# Reworking a nanobody against an RsbRD N-terminal domain

The target is the bacterial RsbT co-antagonist protein RsbRD N-terminal domain-containing protein: MAAKKSASAAIPPKERERFEECVAGIRSFLELWTQFYWAFRHAFLGEPVTSQSEYQFLQMKSEVARRHQFLFEQLGDLYINGGLLTDLLRMIVNLEKVSKTQKDNYHKIEKFWHMVFLNLQDTLISIQFRLDQEDKQ

The starting binder is a nanobody, numbered straight along its chain: EVQLVESGGGLVQTGGSLRLSCTASGSISRFFYIGWYRQVPGTQYELVAGIFSNGLTDYEDSVKGRFTISRDNAKNTLYLQMNSLKPEDTGMYYCAGILIDSIDYSWGQGTQVTVSS

Backbone model:
């Protein structure tokens, strides 16, 4: 079954500023995502989890969840594979549990983090393309 | 706790086909990611193909176009259709995945695939 390409729909004029906000939001979200990944990676590879590192991780997780929800509400189906981020957040409960998992699974789990990063980049590119096409009208 | 049991392996000639099945003891829809890995003894596990909770599929380059992963949530079964088999595809094939609420992989016991020239 051929999927309908979402790029065929023009962004309503009153929605342009909202989509511009999402583009800016995704750029900063990619930076937060990278910091979030490194916190996970340190614990996963055996660095000690302290009360401070756990607190910082959970604060980042909460901010990631908030930004994810905002994008889902604003973009709906334009948020490419957004549901995978929801599932990844449920999988990663806290650093203490991460520190106790099997280390030989690291590379398999690492690709999920990279997949979410790429999905955010693809969403950014798709929305920017839509905005650029409207400028040509 | 979900258990995974593979079946469908065997001996086949080059160019032949096999269909592997992996039955889950619980709901297969609870997996964030579930797929097939293969190993020749003394080597690392290689991803062959996998499927995410949203249905997105993922294939190793060497099997693209020859292998197809699919799942049937009603039967709690994951499939790997293997066509145009080559001797390089020989190995022990494992069904494995990560549940939505866990970071640990669940692994099956494996099924042997042997492709003769």
């Amino acid at each position: 079954m051929a999927a309908k390409k979402s790029a065929s729909a023009a962004i309503p004029p009153k929605e342009r500023e909202r989509f511009e906000e999402c583009v800016a939001g995704i750029r900063s979200f990619l930076e937060l995502w990278t910091q979030f990944y490194w916190a996970f990676r340190h614990a996963f590879l055996g660095e000690p989890v302290t009360s401070q590192s756990e607190y910082q991780f959970l604060q980042m997780k909460s901010e990631v969840a908030r930004r994810h929800q905002f994008l889902f509400e604003q973009l709906g189906d334009l948020y490419i594979n957004g549901g995978l981020l929801t599932d990844l957040l449920r999988m990663i409960v806290n650093l203490e549990k991460v520190s106790k998992t099997q280390k030989d699974n690291y590379h398999k789990i690492e690709k999920f983090w990279h997949m979410v990063f790429l999905n955010l980049q693809d969403t950014l590119i798709s929305i920017q393309f839509r905005l650029d096409q409207e400028d040509k009208q | 706790e979900v258990q995974l049991v593979e079946s469908g392996g065997g001996l086949v000639q080059t160019g032949g086909s096999l269909r592997l099945s992996c039955t889950a003891s619980g709901s297969i829809s609870r997996f964030f990611y579930i797929g097939w890995y293969r190993q020749v003894p003394g080597t690392q596990y290689e991803l062959v193909a996998g499927i995410f909770s949203n249905g997105l599929t993922d294939y190793e380059d060497s099997v693209k176009g020859r292998f197809t992963i699919s799942r049937d949530n009603a039967k709690n079964t994951l499939y790997l259709q293997m066509n145009s088999l080559k001797p390089e595809d020989t190995g022990m094939y494992y069904c494995a995945g990560i549940l939505i609420d866990s970071i640990d992989y669940s692994w099956g016991q494996g099924t042997q695939v042997t492709v003769s020239s």

Every structure here is a model and every verdict on binding is a prediction drawn from it; nothing was measured.

## The far end of CDR3 and its neighbours

Round 1 put glutamine in place of Asp104 and histidine in place of Tyr105, both in the binder's CDR3. The Asp104 side chain had hydrogen-bonded to the backbone of the target's Gln102, while Tyr105 had packed against the target's Asn105 and Lys108. Per the model, binding after this pair of substitutions moved sharply downward relative to the incumbent, which stayed as it was. The new pose was too uncertain to read contacts from. Glutamine is polar but uncharged, so the lost negative charge may have mattered, though the pair can't be separated.

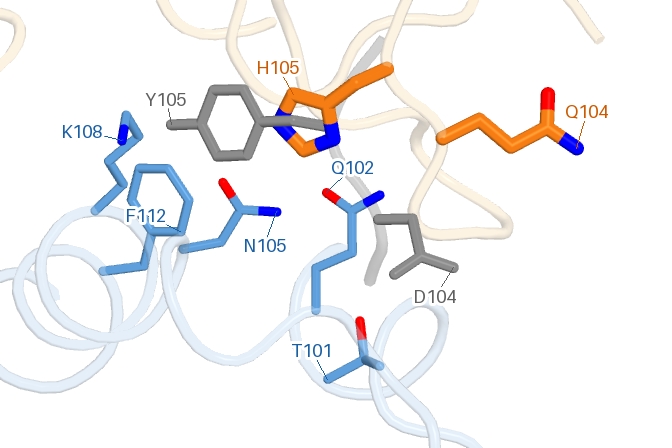
Glutamine in place of Asp104 and histidine in place of Tyr105 (old side chains gray, new ones orange), laid onto the earlier pose near the target's Gln102, Asn105 and Lys108 (blue). Here and below, any dashes link polar atoms that lie close in one sampled model; the text follows the consensus of the predictions, so the two can differ.

Round 2 put tyrosine in place of Ile100, a CDR3 residue that had packed on the target's Arg90 and paired backbone to backbone with its Met91. Following this substitution, the binder was predicted to bind the target less tightly than the incumbent, which was kept. No reliable new contacts emerged. Tyrosine is much bulkier than isoleucine, and crowding is a plausible cause.

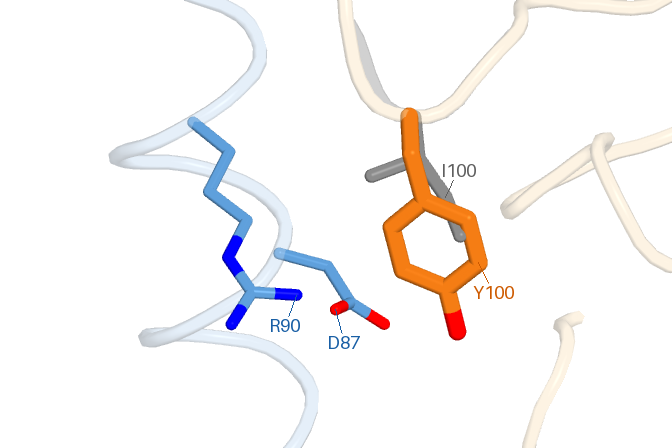
Tyrosine in place of Ile100, laid onto the earlier pose beside the target's Asp87 and Arg90.

Round 3 returned to the binder's Asp104, with its side-chain hydrogen bond to the backbone of the target's Gln102, and tried serine there alone. Seemingly, the serine variant's predicted affinity was far lower than the incumbent's, and the substitution was dropped. The model didn't settle on a trustworthy pose. Serine can still hydrogen-bond, but it is shorter and carries no charge, which may be what hurt.

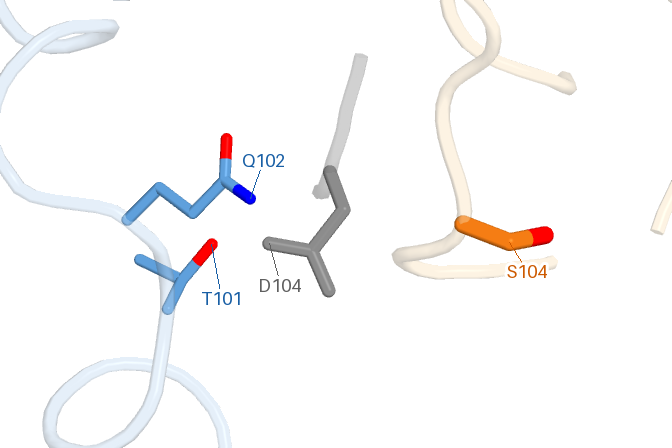
Serine in place of Asp104, laid onto the earlier pose by the target's Thr101 and Gln102.

Round 4 paired threonine in place of Asp58, in CDR2, with tryptophan in place of Asp104. Asp58 had formed a salt bridge with the target's Lys111; Asp104 had held its bond to Gln102. The predicted effect on binding, judged against the incumbent, was a large reduction, so neither substitution was carried forward. The replacements' contacts couldn't be read with confidence. Both changes removed a negative charge, a likely but shared explanation.

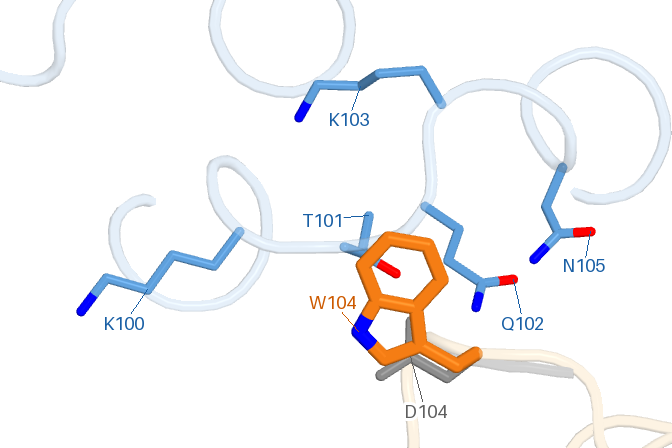
Tryptophan in place of Asp104, laid onto the earlier pose among the target's Lys100, Gln102, Lys103 and Asn105.

Round 5 changed only Tyr105, which had packed on the target's Asn105 and Lys108, to threonine. Per the model, binding moved downward relative to the incumbent, which remained in place. The threonine's own contacts were unclear. It is a much smaller side chain, so it probably offered less surface to that part of the target.

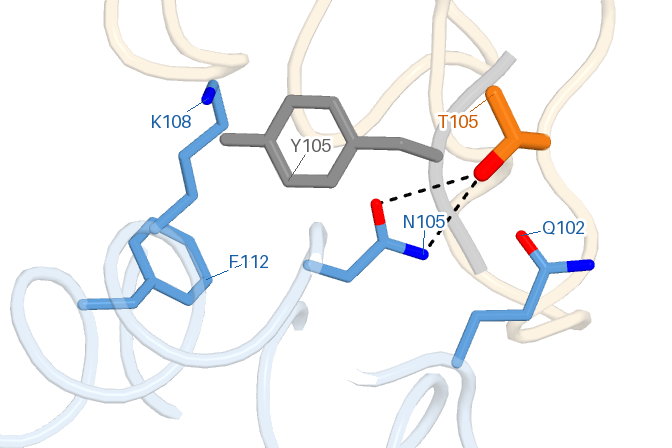
Threonine in place of Tyr105, near the target's Gln102, Asn105, Lys108 and Phe112.

## CDR1, CDR2 and CDR3 in combination

Round 6 made four substitutions: asparagine in place of Tyr33, asparagine in place of Asp101, proline in place of Asp104 and tryptophan in place of Tyr105. Tyr33, in CDR1, had hydrogen-bonded to the target's Lys111 and packed on its Phe112. Asp101 had only grazed Arg90 and Met91, while Asp104 and Tyr105 had their contacts with Gln102 and with Asn105 and Lys108. Following these changes, the binder was predicted to bind less tightly than the incumbent, and all four were discarded. The pose was unreliable, and nothing isolates which substitution was responsible.

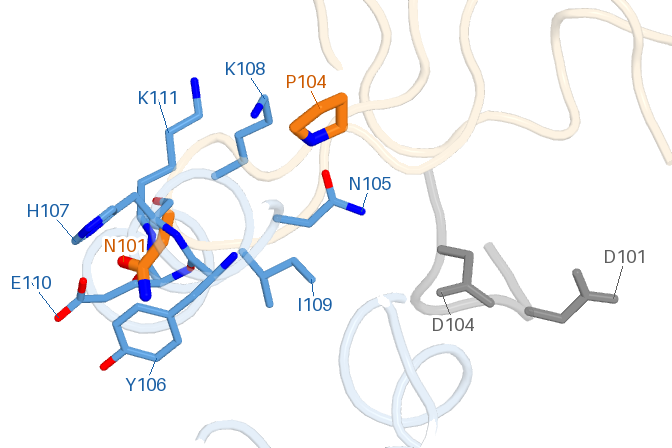
Asparagine in place of Asp101 and proline in place of Asp104, laid onto the earlier pose near the target's Asn105, Lys108, Ile109 and Lys111.

Round 7 placed arginine at Leu56 in CDR2 and leucine at Tyr105. Leu56 had made only marginal contact with the target's Asn81 and Leu84; Tyr105 had packed on Asn105 and Lys108. Seemingly, this variant's predicted affinity was far lower than that of the incumbent, which survived. The new contacts stayed unresolved. The pair introduced a positive charge and removed an aromatic ring, and either could have contributed.

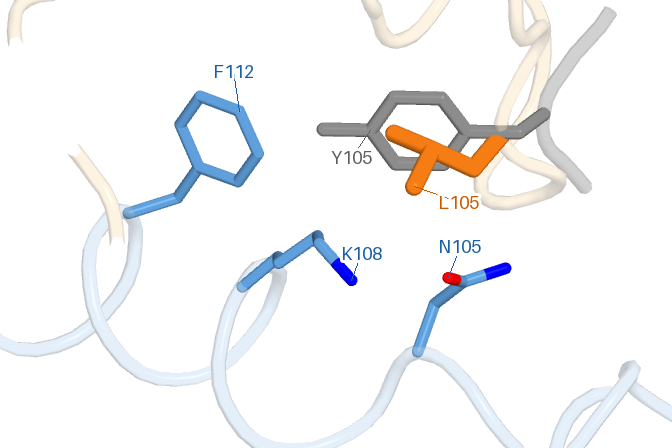
Leucine in place of Tyr105, beside the target's Asn105, Lys108 and Phe112.

Round 8 tested isoleucine in place of Leu56 alone, at the same lightly engaged spot near the target's Asn81 and Leu84. The predicted effect on binding, judged against the incumbent, was a reduction, and leucine stayed. No dependable pose was available, and the two side chains are alike in size and polarity, so the contacts don't explain the result.

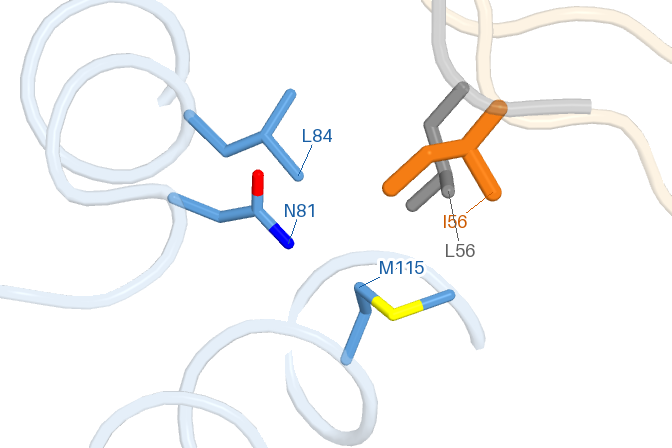
Isoleucine in place of Leu56, near the target's Asn81, Leu84 and Met115.

Round 9 combined phenylalanine in place of Tyr33 with glycine in place of Tyr105. Tyr33 had bonded to the target's Lys111 and packed on Phe112, and Tyr105 had covered Asn105 and Lys108. Per the model, binding moved downward relative to the incumbent, which was retained. The contacts were again uncertain. Phenylalanine lacks tyrosine's hydroxyl and glycine has no side chain at all, so either loss might account for it.

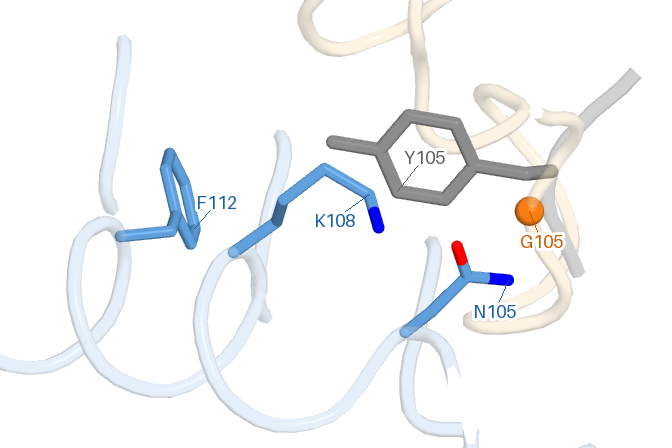
Glycine in place of Tyr105, near the target's Asn105, Lys108 and Phe112.

## The middle of CDR3 and the CDR2 edge

Round 10 put tryptophan in place of Ser102, a CDR3 residue that had scarcely reached the target's Met91. Following this substitution, the binder was predicted to bind the target more tightly than before, and it became the incumbent. Trp102 itself made no steady contact. Elsewhere, the binder's Phe32 gained packing on the target's Leu88 and its Asp104 on Gln102, while Ile103 lost Phe44. The large aromatic may have acted indirectly, but the contacts don't prove it.

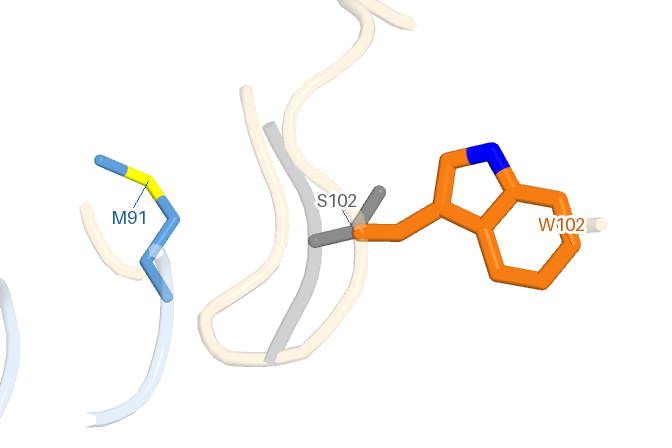
Tryptophan in place of Ser102, near the target's Met91.

Round 11 built on that design with arginine in place of Asn54, glutamine in place of Leu56, leucine in place of Ile103 and phenylalanine in place of Tyr105. Asn54 had hydrogen-bonded to the target's Asn81 and packed on Leu84, and Leu56 had touched the same pair lightly. Ile103 had packed on Phe40, Met91, Ile92 and Thr101, and Tyr105 on Asn105, Lys108 and Ile109. Seemingly, the new variant's predicted affinity was higher than the incumbent's, so all four were carried forward. Arg54 now formed a salt bridge with the target's Asp87, and Gln56 a hydrogen bond with Asn119. Leu103 added Val98 and Ile109, plus a hydrogen bond from its backbone to Thr101, while Phe105 kept Asn105 and Lys108. The binder's Asp104 swapped its bond to Gln102 for one to Asn105. The opposite charges at Arg54 and Asp87 are a plausible help, but the credit is shared.

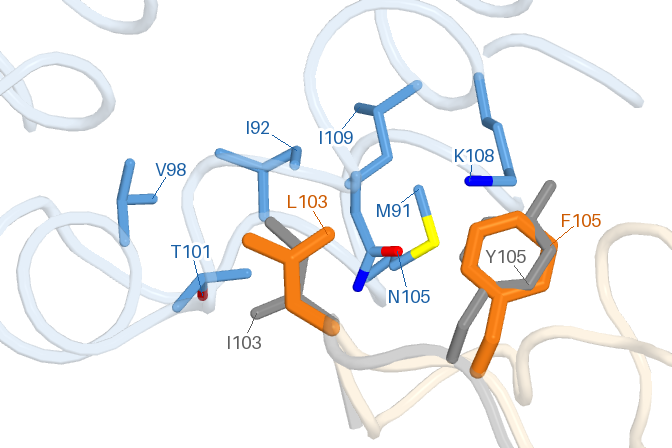
Leucine in place of Ile103 and phenylalanine in place of Tyr105, among the target's Met91, Val98, Thr101, Asn105 and Lys108.

Round 12 put proline in place of Ile98, which had packed on the target's Met91, Ile109 and Phe112. The predicted effect on binding, judged against the incumbent, was a large reduction, and isoleucine was kept. Proline's contacts couldn't be established. Its smaller nonpolar surface may have filled this greasy area less well.

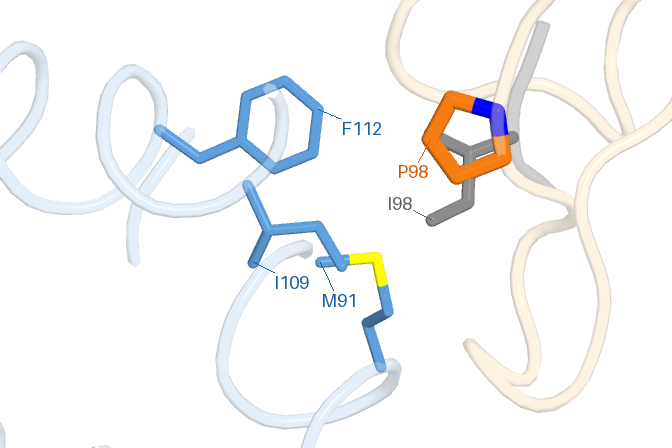
Proline in place of Ile98, laid onto the earlier pose near the target's Met91, Ile109 and Phe112.

Round 13 changed Ser53, in CDR2, to tyrosine; the serine had hydrogen-bonded to the target's Asp87. Per the model, binding moved far downward relative to the incumbent, which held its place. The tyrosine had no well-defined pose. It is far larger than serine, and may simply have been too big for the spot.

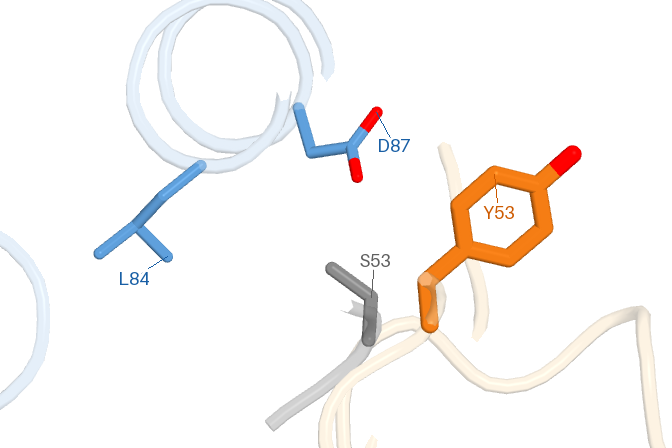
Tyrosine in place of Ser53, beside the target's Leu84 and Asp87.

Round 14 put methionine in place of Leu103 and glutamic acid in place of Phe105. Leu103 had packed on the target's Met91, Ile92, Val98, Thr101 and Ile109, with its backbone bonded to Thr101; Phe105 had packed on Asn105 and Lys108. Following these changes, the binder was predicted to bind more tightly than its predecessor, and both entered the incumbent. Met103 packed on Phe40, Met91, Ile92 and Thr101. Glu105 sat near the target's Asp104, a like charge that would normally repel. Ile100 gained Asp87 but lost its backbone pairing with Met91, Trp102 gained Lys97, and the binder's Asp104 lost its bond to Asn105. This mixed ledger doesn't explain the gain.

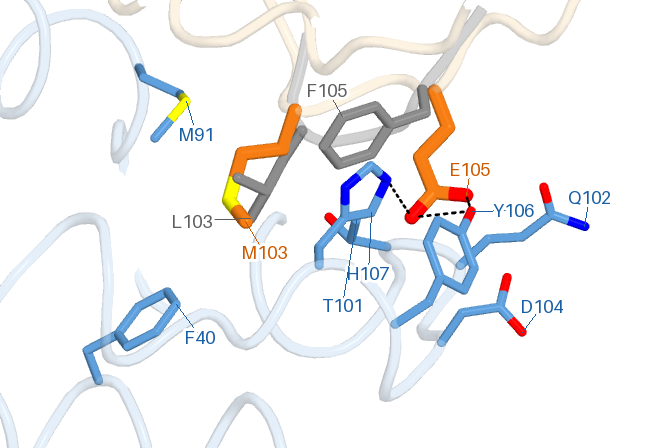
Methionine in place of Leu103 and glutamic acid in place of Phe105, near the target's Phe40, Met91, Thr101 and Asp104.

## The aromatic pair and the surrounding charges

Round 15 put valine in place of Phe32, in CDR1, and glutamic acid in place of Phe52, in CDR2. Phe32 had packed on the target's Leu84, Asp87, Leu88, Met91 and Phe112; Phe52 on Leu84, Phe112 and Met115. Seemingly, this variant's predicted affinity was far lower than the incumbent's, and both phenylalanines stayed. The replacement pose was not dependable. A smaller side chain and a charge in mostly nonpolar surroundings are likely culprits, though not separable.

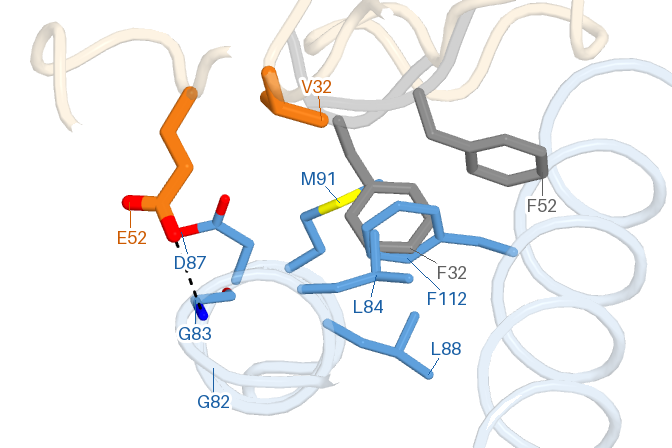
Valine in place of Phe32 and glutamic acid in place of Phe52, near the target's Leu84, Leu88, Met91 and Phe112.

Round 16 put isoleucine in place of Arg54 and asparagine in place of Met103. Arg54 had its salt bridge with the target's Asp87 and packing on Gly83 and Leu84; Met103 had packed on Phe40, Met91, Ile92 and Thr101. The predicted effect on binding, judged against the incumbent, was a large reduction, so both were rejected. New contacts were too doubtful to describe. One change removed a useful charge and the other put a polar group among nonpolar residues; both may have counted.

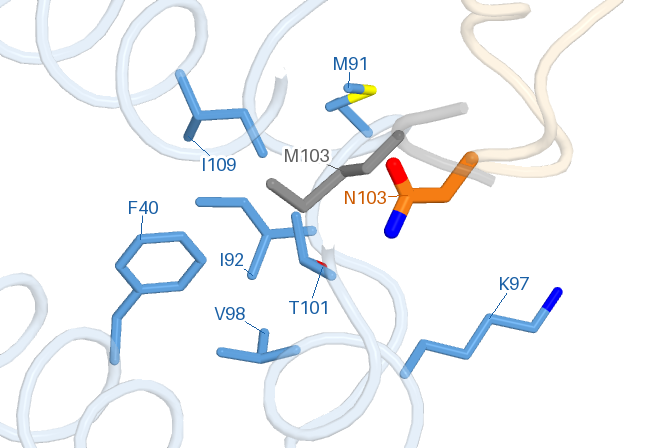
Asparagine in place of Met103, among the target's Phe40, Met91, Ile92, Val98 and Ile109.

Round 17 made four changes: isoleucine in place of Phe32, asparagine in place of Asp58, isoleucine in place of Leu99 and proline in place of Asp101. Phe32 had its broad packing around the target's Leu88 and Phe112, Asp58 its salt bridge with Lys111, and Asp101 by now one with Arg90; Leu99 had just brushed Met91. Per the model, binding moved far downward relative to the incumbent, which stood. The pose was unclear. Losing two charged partners and an aromatic ring fits the result without singling out a cause.

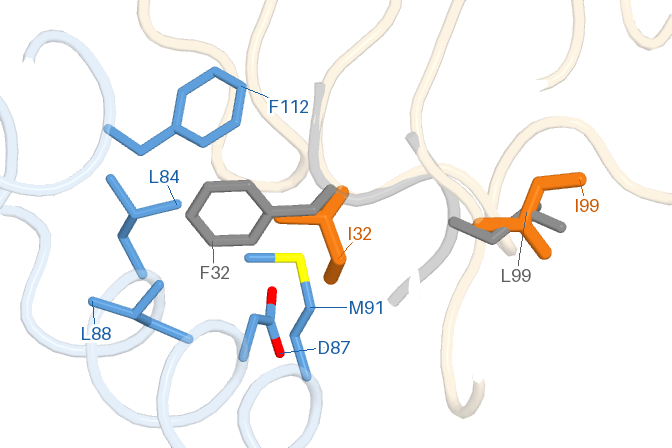
Isoleucine in place of Phe32 and of Leu99, laid onto the earlier pose near the target's Leu84, Leu88, Met91 and Phe112.

Round 18 put glutamic acid in place of Tyr33, asparagine in place of Arg54, leucine in place of Ile100 and tyrosine in place of Glu105. Tyr33 had packed on the target's Phe112, Arg54 had paired with Asp87, Ile100 had packed on Asp87 and Arg90, and Glu105 had sat near the target's Asp104. Following these changes, the binder was predicted to bind far less tightly than the incumbent, and none was kept. Here the contacts were readable. Glu33 still packed on Phe112, and Tyr105 regained Asn105 and Lys108. But Asn54 kept only Leu84, Leu100 lost Arg90, and the salt bridge between the binder's Asp101 and the target's Arg90 disappeared. Fewer charge pairs probably contributed.

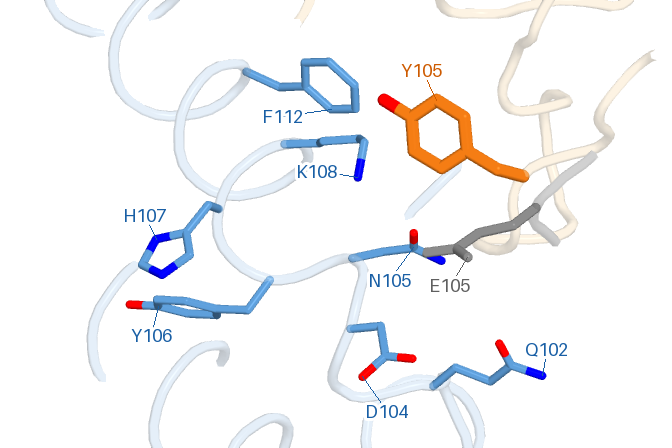
Tyrosine in place of Glu105, near the target's Asp104, Asn105, Lys108 and Phe112.

The overall best was therefore the design from round 14, predicted to bind far better than the start, with moderate confidence in its modelled interface: EVQLVESGGGLVQTGGSLRLSCTASGSISRFFYIGWYRQVPGTQYELVAGIFSRGQTDYEDSVKGRFTISRDNAKNTLYLQMNSLKPEDTGMYYCAGILIDWMDESWGQGTQVTVSS

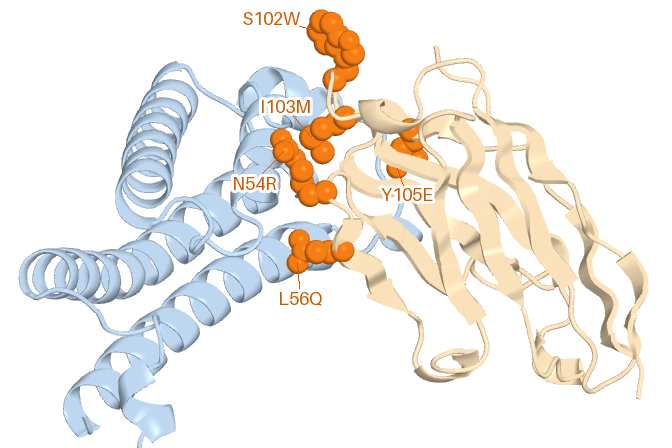
The whole final complex, with the target pale blue, the binder pale orange and the side chains that differ from the start shown as orange spheres.

## What this target wants from a binder

The predictions favor a nonpolar core. Phe32, Phe52, Ile98 and Met103 face a greasy stretch of the target that includes Leu84, Met91 and Phe112. Proline at 98 failed on its own in the model; the losses at 32 and 52 came only in combinations. At 103, leucine and methionine appeared in predicted gains and polar asparagine in a loss, always with other changes.

Around that core, they favor matched charges: Arg54 with the target's Asp87, Asp58 with Lys111, and Asp101 with Arg90. These too were tested only in groups. Asp104 is worth keeping, since serine alone was predicted to be much worse, although the final model lists no contact for it.

Size matters as well. Position 53 favors small serine over tyrosine, and position 100 favors isoleucine over tyrosine. Tryptophan at 102 helped alone, for reasons the contacts leave open. Tyr33 is best left alone, as every group that changed it lost ground.

Two positions call for caution. At 56, isoleucine alone was worse than leucine, while glutamine arrived within a successful group. At 105, threonine was worse than tyrosine in the starting design, yet phenylalanine and then glutamic acid came in with later gains, so the best choice there seems to depend on its surroundings.